# Design review: a minibinder for a plant Alba-like protein

The target was a DNA/RNA-binding protein from green plants that contains an Alba-like domain. The starting binder was a 69-residue miniprotein.

Target sequence: MSGGDMAAQAGGDAQQQQQQAVGGNRIQVSSSKKPLFFYVNLAKKYMQQHGDVELSALGLAISTVVTIAEILKNNGLAVEKKIRTSTVEIIDETKARPIQKAKIEIVLGKTDKFEELMAANVGDANAGDGEEQT

Starting binder: SEEEEEEAIEDLKILGKNRPSKKALFAILEALFAEGLKSKRIRKELKKIAKKNPKFKKDFEEELKKLSQ

Backbone model:
């Protein structure tokens, strides 16, 4: 119902519950920080824990988010529930003009085979230091 | 930067092997267009992906031409 924070702080029915929901299933991908399969594994972990995972990125990191999503869909682990592209303006007080950045948001859900396929990788645990906030 | 470009190129190579959907490809084009796509290397990788996806190759290559004007 409250969904915590489905839309960037739009609904705070119970503000204390909002912290848990905001960090629960969202991955914000940045370029040049982590290898691709770090995010692939983190997305698998979030789908296992929460059912769905939301991926987002700005700029060139969008290629990473799309690639993560396509890998998971092609492996049979995920279905694409939503894909949204937009252009956002970043207003920086130190700059005369706003900077336009491309943004993507993808929501992936589990397939019928998700649990079977995850079980096939028994013992294949990679300790990811996942970033769970926005 | 060159590091960001190298990462994007590696991602696109992986994406091409995974037979991306039309939605995914056009999302990347739209996003990279907003970034003022100037990299010949990134455009080259996108052309390779378009050749592997004949269903929308013509539309995809038309969008690539718009980005290179």
């Amino acid at each position: 119902m409250s969904g915590g924070d489905m839309a960037a702080q739009a609904g705070g029915d119970a503000q204390q519950q909002q912290q848990q929901a905001v960090g629960g299933n969202r991955i914000q991908v940045s370029s040049s920080k982590k290898p691709l399969f770090f995010y692939v594994n983190l997305a698998k972990k979030y789908m296992q824990q929460h059912g769905d995972v939301e991926l987002s990125a700005l700029g060139l990191a969008i290629s990473t988010v799309v690639t993560i999503a396509e890998i998971l869909k092609n492996n049979g682990l995920a279905v694409e529930k939503k894909i949204r592209t937009s252009t956002v303006e970043i207003i920086d007080e130190t700059k005369a003009r706003p900077i336009q950045k491309a943004k993507i948001e993808i929501v992936l859900g589990k397939t019928d085979k998700f649990e079977e396929l995850m079980a096939a990788n028994v013992g294949d645990a990679n300790a990811g230091d996942g970033e769970e906030q926005t | 930067s060159e590091e960001e470009e190298e990462e994007a190129i590696e991602d696109l190579k992986i994406l091409g092997k995974n037979r991306p959907s039309k939605k995914a490809l056009f999302a990347i084009l739209e996003a990279l267009f907003a970034e003022g796509l100037k990299s010949k290397r990134i455009r080259k990788e996108l052309k390779k992906i378009a050749k592997k996806n004949p269903k929308f190759k013509k539309d995809f290559e038309e969008e690539l031409k718009k980005l290179s004007q």

The site centred on the target's helical surface from Leu60 to Asn74. It was flanked by the Ser31–Lys34 loop and by strands carrying Ile83, Thr85 and Gln100–Ala102. The binder met it with its first two helices and the loop between them.

All structures and outcomes here were predicted by a model, and none was measured. Each design was made from the best one so far, called the working design, and compared with it.

## Ala34→Met

Ala34, in the binder's second helix, rested against target Ala102. For binding, the mutation was predicted to be neutral, and the starting binder remained the working design. Methionine kept that contact and reached target Thr87, but the added reach apparently counted for little.

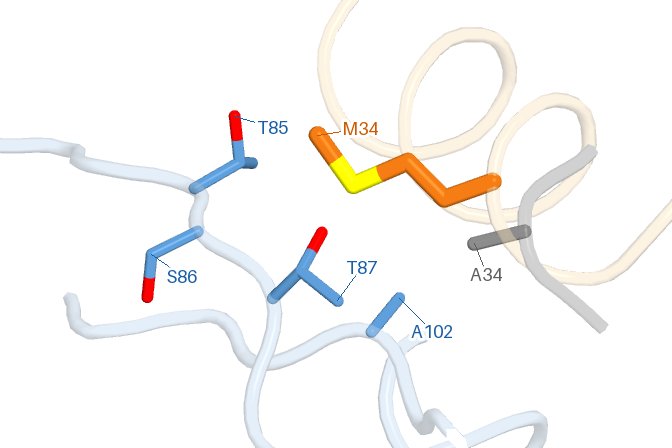
Ala34→Met near target Thr87 and Ala102, with the old side chain in gray, the new one in orange and target residues in blue. Each close-up shows one of several predicted models, with close polar atoms joined by dashes; the text counts only contacts that most of the models share.

## Asp11→Ala/Leu15→Phe

In the binder's first helix, Asp11 hydrogen-bonded to target Ser63 and Thr64, while Leu15 lay against target Val66, Thr67 and Glu70. By the model's reckoning, this variant bound about as well as the working design, and it was not kept. Alanine gave up the side-chain hydrogen bonds, and phenylalanine covered the same residues as leucine. New contacts elsewhere, including binder Leu32 and Ile42 on target Leu60, may have offset the loss.

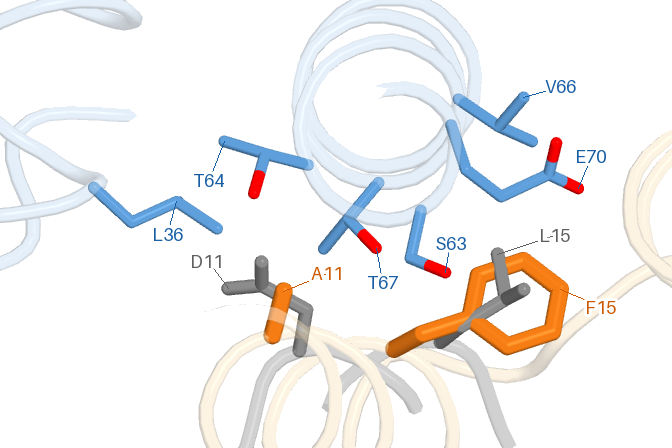
Asp11→Ala/Leu15→Phe beside target Ser63, Thr64, Val66, Thr67 and Glu70.

## Glu7→Gln/Ile14→Tyr

Also in the first helix, Glu7 only grazed the target's Ser31–Lys34 loop, and Ile14 sat against target Leu36, Thr67 and Ile71. Following these mutations, the modelled complex was about equally stable, so the working design stood. Glutamine remained peripheral and tyrosine met the same partners as isoleucine.

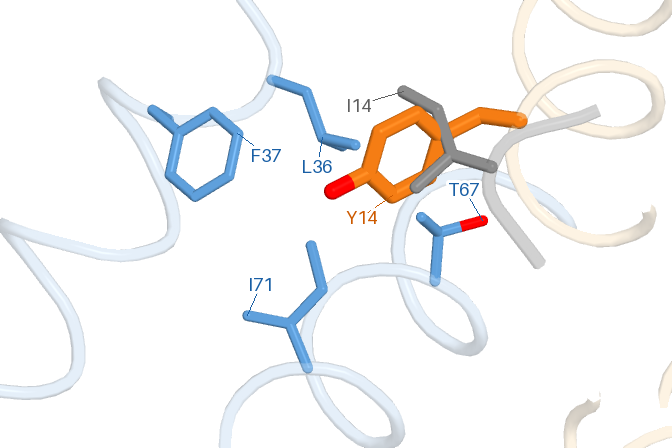
Ile14→Tyr among target Leu36, Phe37, Thr67 and Ile71.

## Glu10→Arg/Ala34→Met

Glu10, in the first helix, had no lasting contact with the target, and Ala34 touched target Ala102. The pair was likely a large improvement, and it became the working design.

Met34 now lay along target Gln100, Lys101 and Ala102, while Arg10 brushed target Lys34, Leu36 and Thr64. Removing a negative charge near a target lysine would not obviously help, so the gain may reflect a shift in how the binder sat. Methionine alone had been neutral, which pointed to arginine or the combination, but arginine was never tested separately.

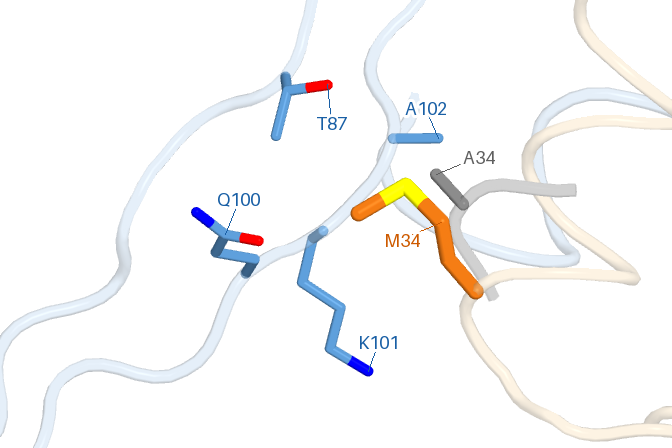
Ala34→Met beside target Thr87, Gln100, Lys101 and Ala102.

## Glu35→Asp

Glu35, in the second helix, leaned on target Leu60 and formed a salt bridge with target Lys101. For predicted binding, the mutation was strongly detrimental and was dropped. Aspartate kept both interactions, but distant ones disappeared, including the hydrogen bond from binder Lys23 to the backbone of target Ile83. The shorter side chain may have held its salt bridge by pulling the binder out of position.

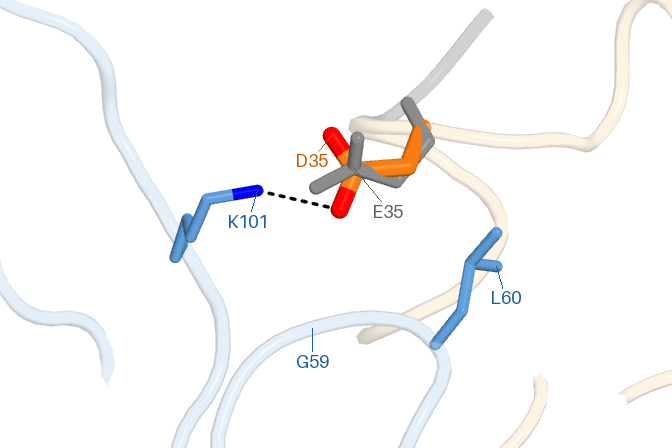
Glu35→Asp near target Gly59, Leu60 and Lys101.

## Leu15→Phe

Leu15 covered target Val66, Thr67 and Glu70. The model rated the variant a weaker binder than the working design, which was retained. The ring found no new partners, and binder Asp11 lost its hydrogen bond to target Ser63. Extra bulk may have disturbed that bond, which would also fit the earlier neutral result, when alanine at position 11 had no such bond to lose.

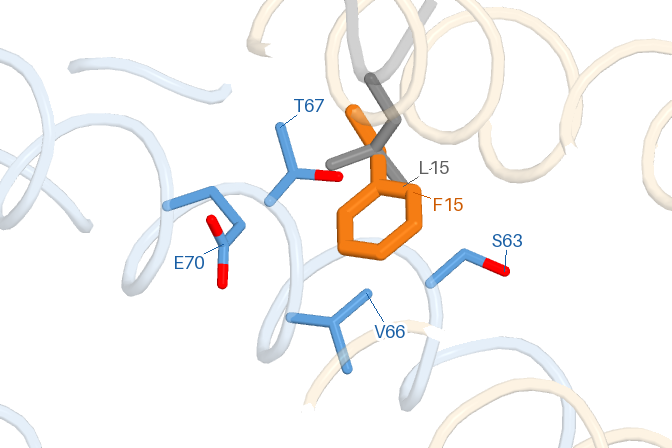
Leu15→Phe against target Ser63, Val66, Thr67 and Glu70.

## Glu3→Asp/Ile14→Leu

Near the binder's N-terminus, Glu3 formed a salt bridge with target Lys33, while Ile14 touched target Thr67. After these mutations, the predicted complex was far less stable, and neither was kept. Leucine still met Thr67, but aspartate made no persistent contact, and binder Lys23 again lost its bond to target Ile83. The shorter acid probably fell short of Lys33, although either mutation could have caused the decline.

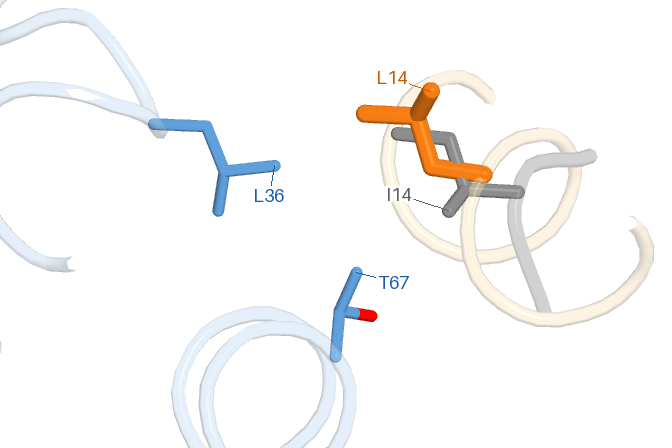
Ile14→Leu beside target Leu36 and Thr67.

## Glu4→Lys/Leu15→Lys

In the first helix, Glu4 touched target Ser31 and Leu60, and Leu15 lay over target Val66, Thr67 and Glu70. The pair was likely a major setback and was discarded. The model could not place this binder with confidence, so no new contacts could be read. Reversing a charge near the target's lysine-bearing loop and putting a charge on nonpolar Val66 were both plausible causes.

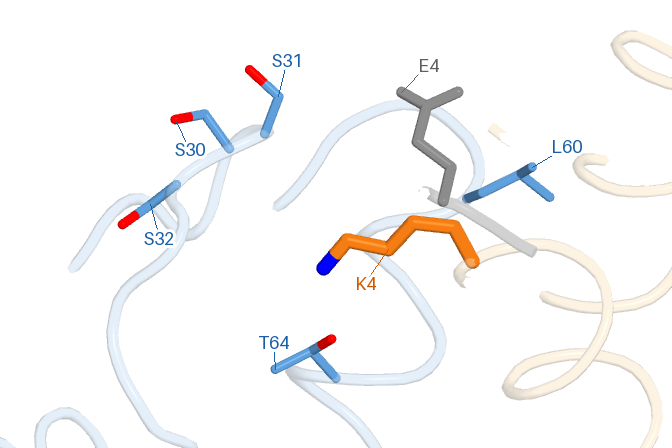
Glu4→Lys near target Ser31, Ser32, Leu60 and Thr64.

## Ala24→Ser

Ala24, early in the second helix, sat against target Val66. For binding, serine was computed to be detrimental, and alanine stayed. The hydroxyl hydrogen-bonded to target Glu70, but the Val66 contact was lost, as was that between binder Asn18 and Glu70. A polar bond that competes with water was probably poor payment for close nonpolar packing.

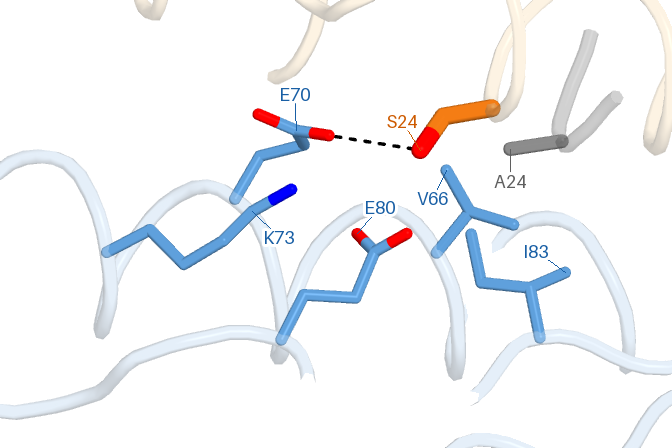
Ala24→Ser near target Val66, Glu70 and Ile83.

## Asp11→Thr

Asp11 hydrogen-bonded to target Ser63 and to both the side chain and backbone of target Thr64, and it also touched target Thr67. In the model's estimate, the variant bound far more weakly than the working design, and it was set aside. Threonine kept a bond to Ser63 but lost those to Thr64. Its lone hydroxyl apparently could not replace a carboxylate here, though the earlier alanine pair showed that this position's importance depended on context.

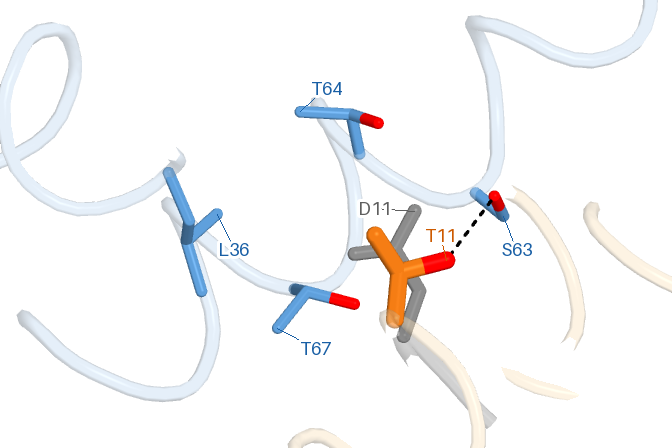
Asp11→Thr facing target Ser63, Thr64 and Thr67.

## Ala31→Gly

Ala31, in the second helix, pressed against target Gly59. Following the mutation, the computed complex was more stable, and this became the working design.

Glycine itself only skimmed target Gly59, Leu60, Ile62 and Ala102. Its neighbours gained contacts, however: binder Ile28 with target Ile62, and binder Glu35 with target Gly59. Glycine usually destabilizes a helix, but removing the methyl group probably let this one settle closer.

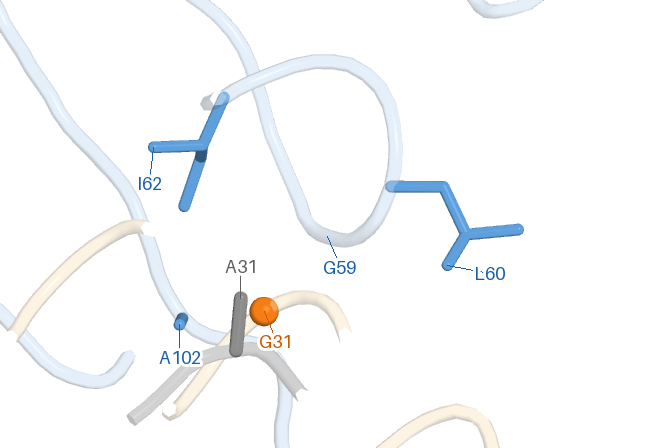
Ala31→Gly opposite target Gly59, Leu60, Ile62 and Ala102.

## Asp11→Asn/Glu35→Asp

Asp11 bonded to target Ser63 and Thr64, while Glu35 lay on target Gly59 and Leu60 and paired with target Lys101. The combination was likely a setback and was not carried forward. Asparagine lost the bonds to Ser63 and the Thr64 backbone, and aspartate retained only the salt bridge. Both mutations thinned the interface, so either may have contributed.

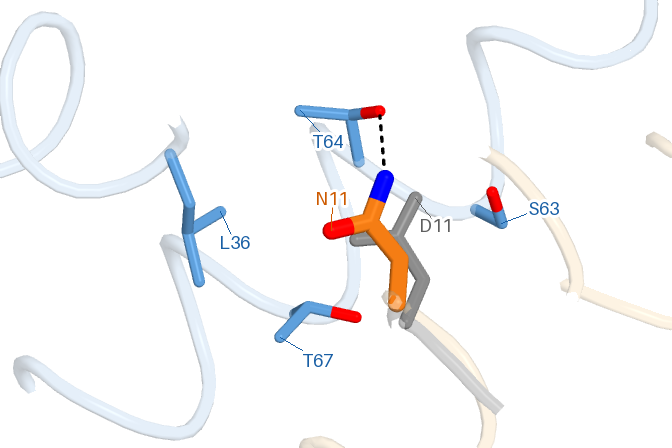
Asp11→Asn beside target Ser63, Thr64 and Thr67.

## Ile14→Tyr

Ile14 rested on target Thr67. For binding, tyrosine alone was predicted to be strongly detrimental, and it was rejected. The ring added a contact with target Ile71, but binder Asn18, Ala27 and Glu35 lost theirs with target Glu70, Thr85 and Gly59, respectively. Its bulk may have shifted the binder in a way that the starting background, paired with Gln7, had tolerated.

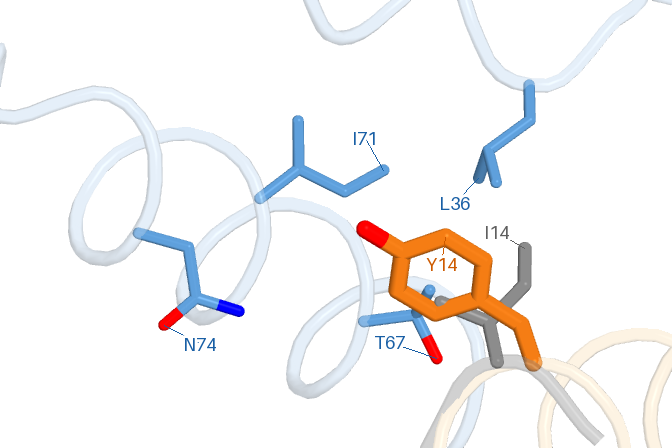
Ile14→Tyr near target Leu36, Thr67, Ile71 and Asn74.

## Ile14→Tyr/Asn18→Arg

Ile14 touched target Thr67, while Asn18, in the binder's connecting loop, lay against target Glu70 and hydrogen-bonded to target Asn74. By the model's reckoning, the variant bound about as well as the working design, which stayed in place. Tyrosine spread over target Thr67, Glu70 and Ile71, and arginine kept the loop's interactions while also packing against Asn74. Since tyrosine alone had fared much worse, the long, flexible arginine appeared to compensate for it.

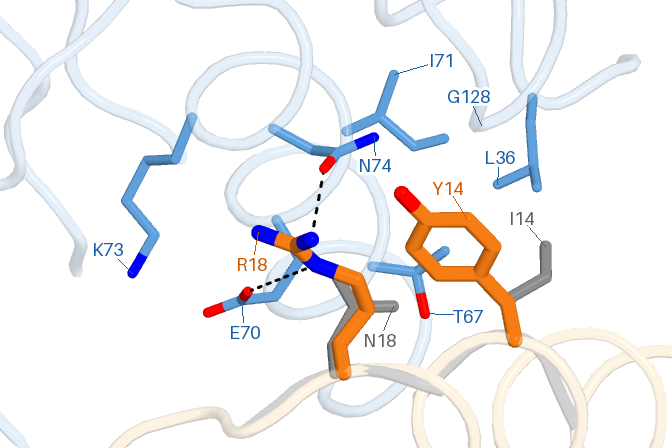
Ile14→Tyr/Asn18→Arg beside target Thr67, Glu70, Ile71 and Asn74.

## Ile14→Tyr/Glu30→Asp

Ile14 met target Thr67, and Glu30, in the second helix, made only glancing contact with target Ala102. With both mutated, the modelled complex was less stable, and the pair was dropped. Tyrosine again reached target Ile71, and aspartate hydrogen-bonded to target Thr85. However, binder Leu15 left target Val66, and binder Asn18 and Pro20 left target Glu70. Aspartate seemed to offset the tyrosine only partly.

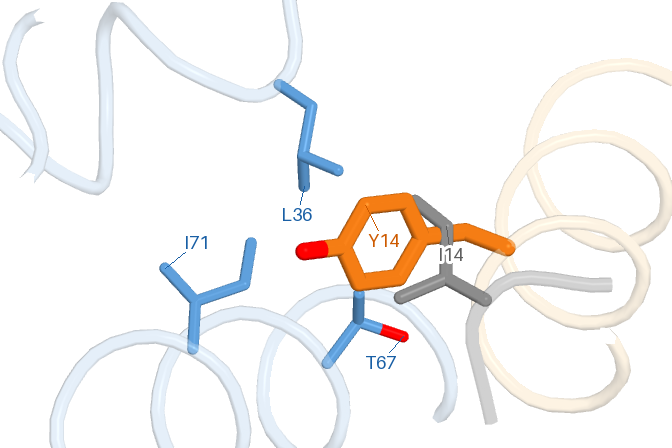
Ile14→Tyr near target Leu36, Thr67 and Ile71.

## Asp11→Asn

Asp11 held target Ser63 and Thr64 through hydrogen bonds. The mutation was likely a setback, so aspartate remained. Asparagine still bonded to Thr64 but lost the bonds to its backbone and to Ser63. Because the two side chains are nearly the same shape, the result suggested that this background preferred a charged group able to accept hydrogen bonds at both oxygens.

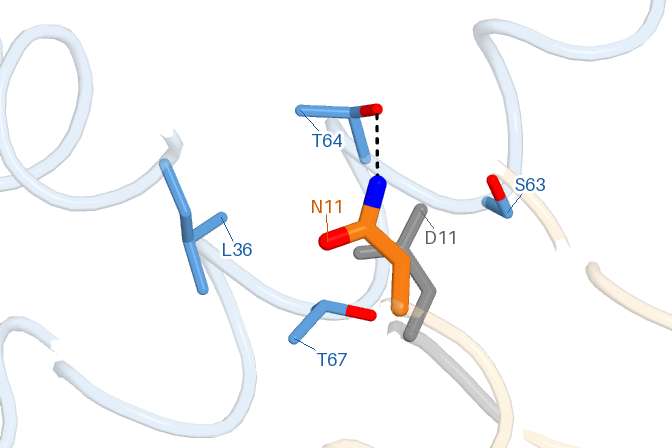
Asp11→Asn facing target Ser63, Thr64 and Thr67.

## Lys23→Gln

Lys23, near the start of the second helix, lay along target Ile83 and Thr85 and hydrogen-bonded to the Ile83 backbone. For predicted binding, glutamine was strongly detrimental and was not adopted. It kept only the packing against Ile83, and binder Ala24 and Ala27 lost their contacts with target Val66 and Thr85. Lysine's length and charged tip probably secured this helix to the target's strand.

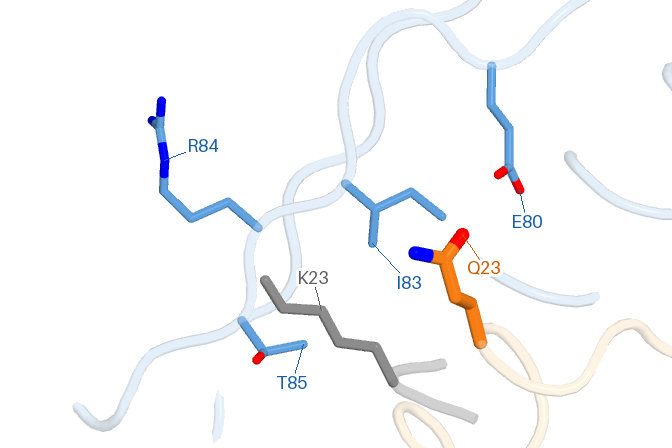
Lys23→Gln beside target Glu80, Ile83, Arg84 and Thr85.

## The final design and what the target wants

The best design carried Glu10→Arg/Ala31→Gly/Ala34→Met. It was predicted to bind far better than the starting binder, with a confidently modelled interface.

Final binder: SEEEEEEAIRDLKILGKNRPSKKALFAILEGLFMEGLKSKRIRKELKKIAKKNPKFKKDFEEELKKLSQ

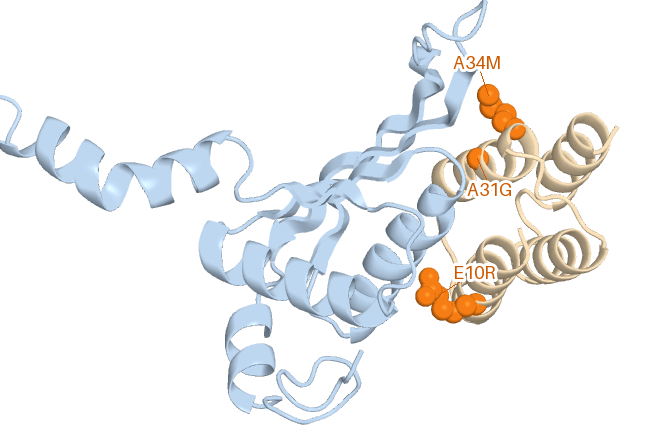
The final complex, with the target in pale blue, the binder in pale orange and the side chains that differ from the start as orange spheres.

The predictions favored particular polar anchors on the binder: Asp11 at target Ser63 and Thr64, Lys23 at the backbone of target Ile83, and full-length Glu35 at target Lys101. Glu3 at target Lys33 also looked worth keeping, though it was changed only in a pair.

Between these anchors, they favored nonpolar side chains of modest size, with binder Ile14 and Leu15 over target Thr67 and Val66, and Ala24 against Val66. Binder position 31, opposite target Gly59, did better with no side chain. Arg10 near target Leu36 and Met34 along target Gln100 and Lys101 were supported as a pair.

The predictions argued against shortening the acidic anchors, neutralizing Asp11 or Lys23 in the improved binder, adding a hydroxyl at position 24, and introducing lysines at positions 4 and 15 together. Aromatic rings at binder positions 14 and 15 at best broke even, and only alongside another mutation. A new local contact often came with losses elsewhere, so the favored side chains were those that let both helices stay seated.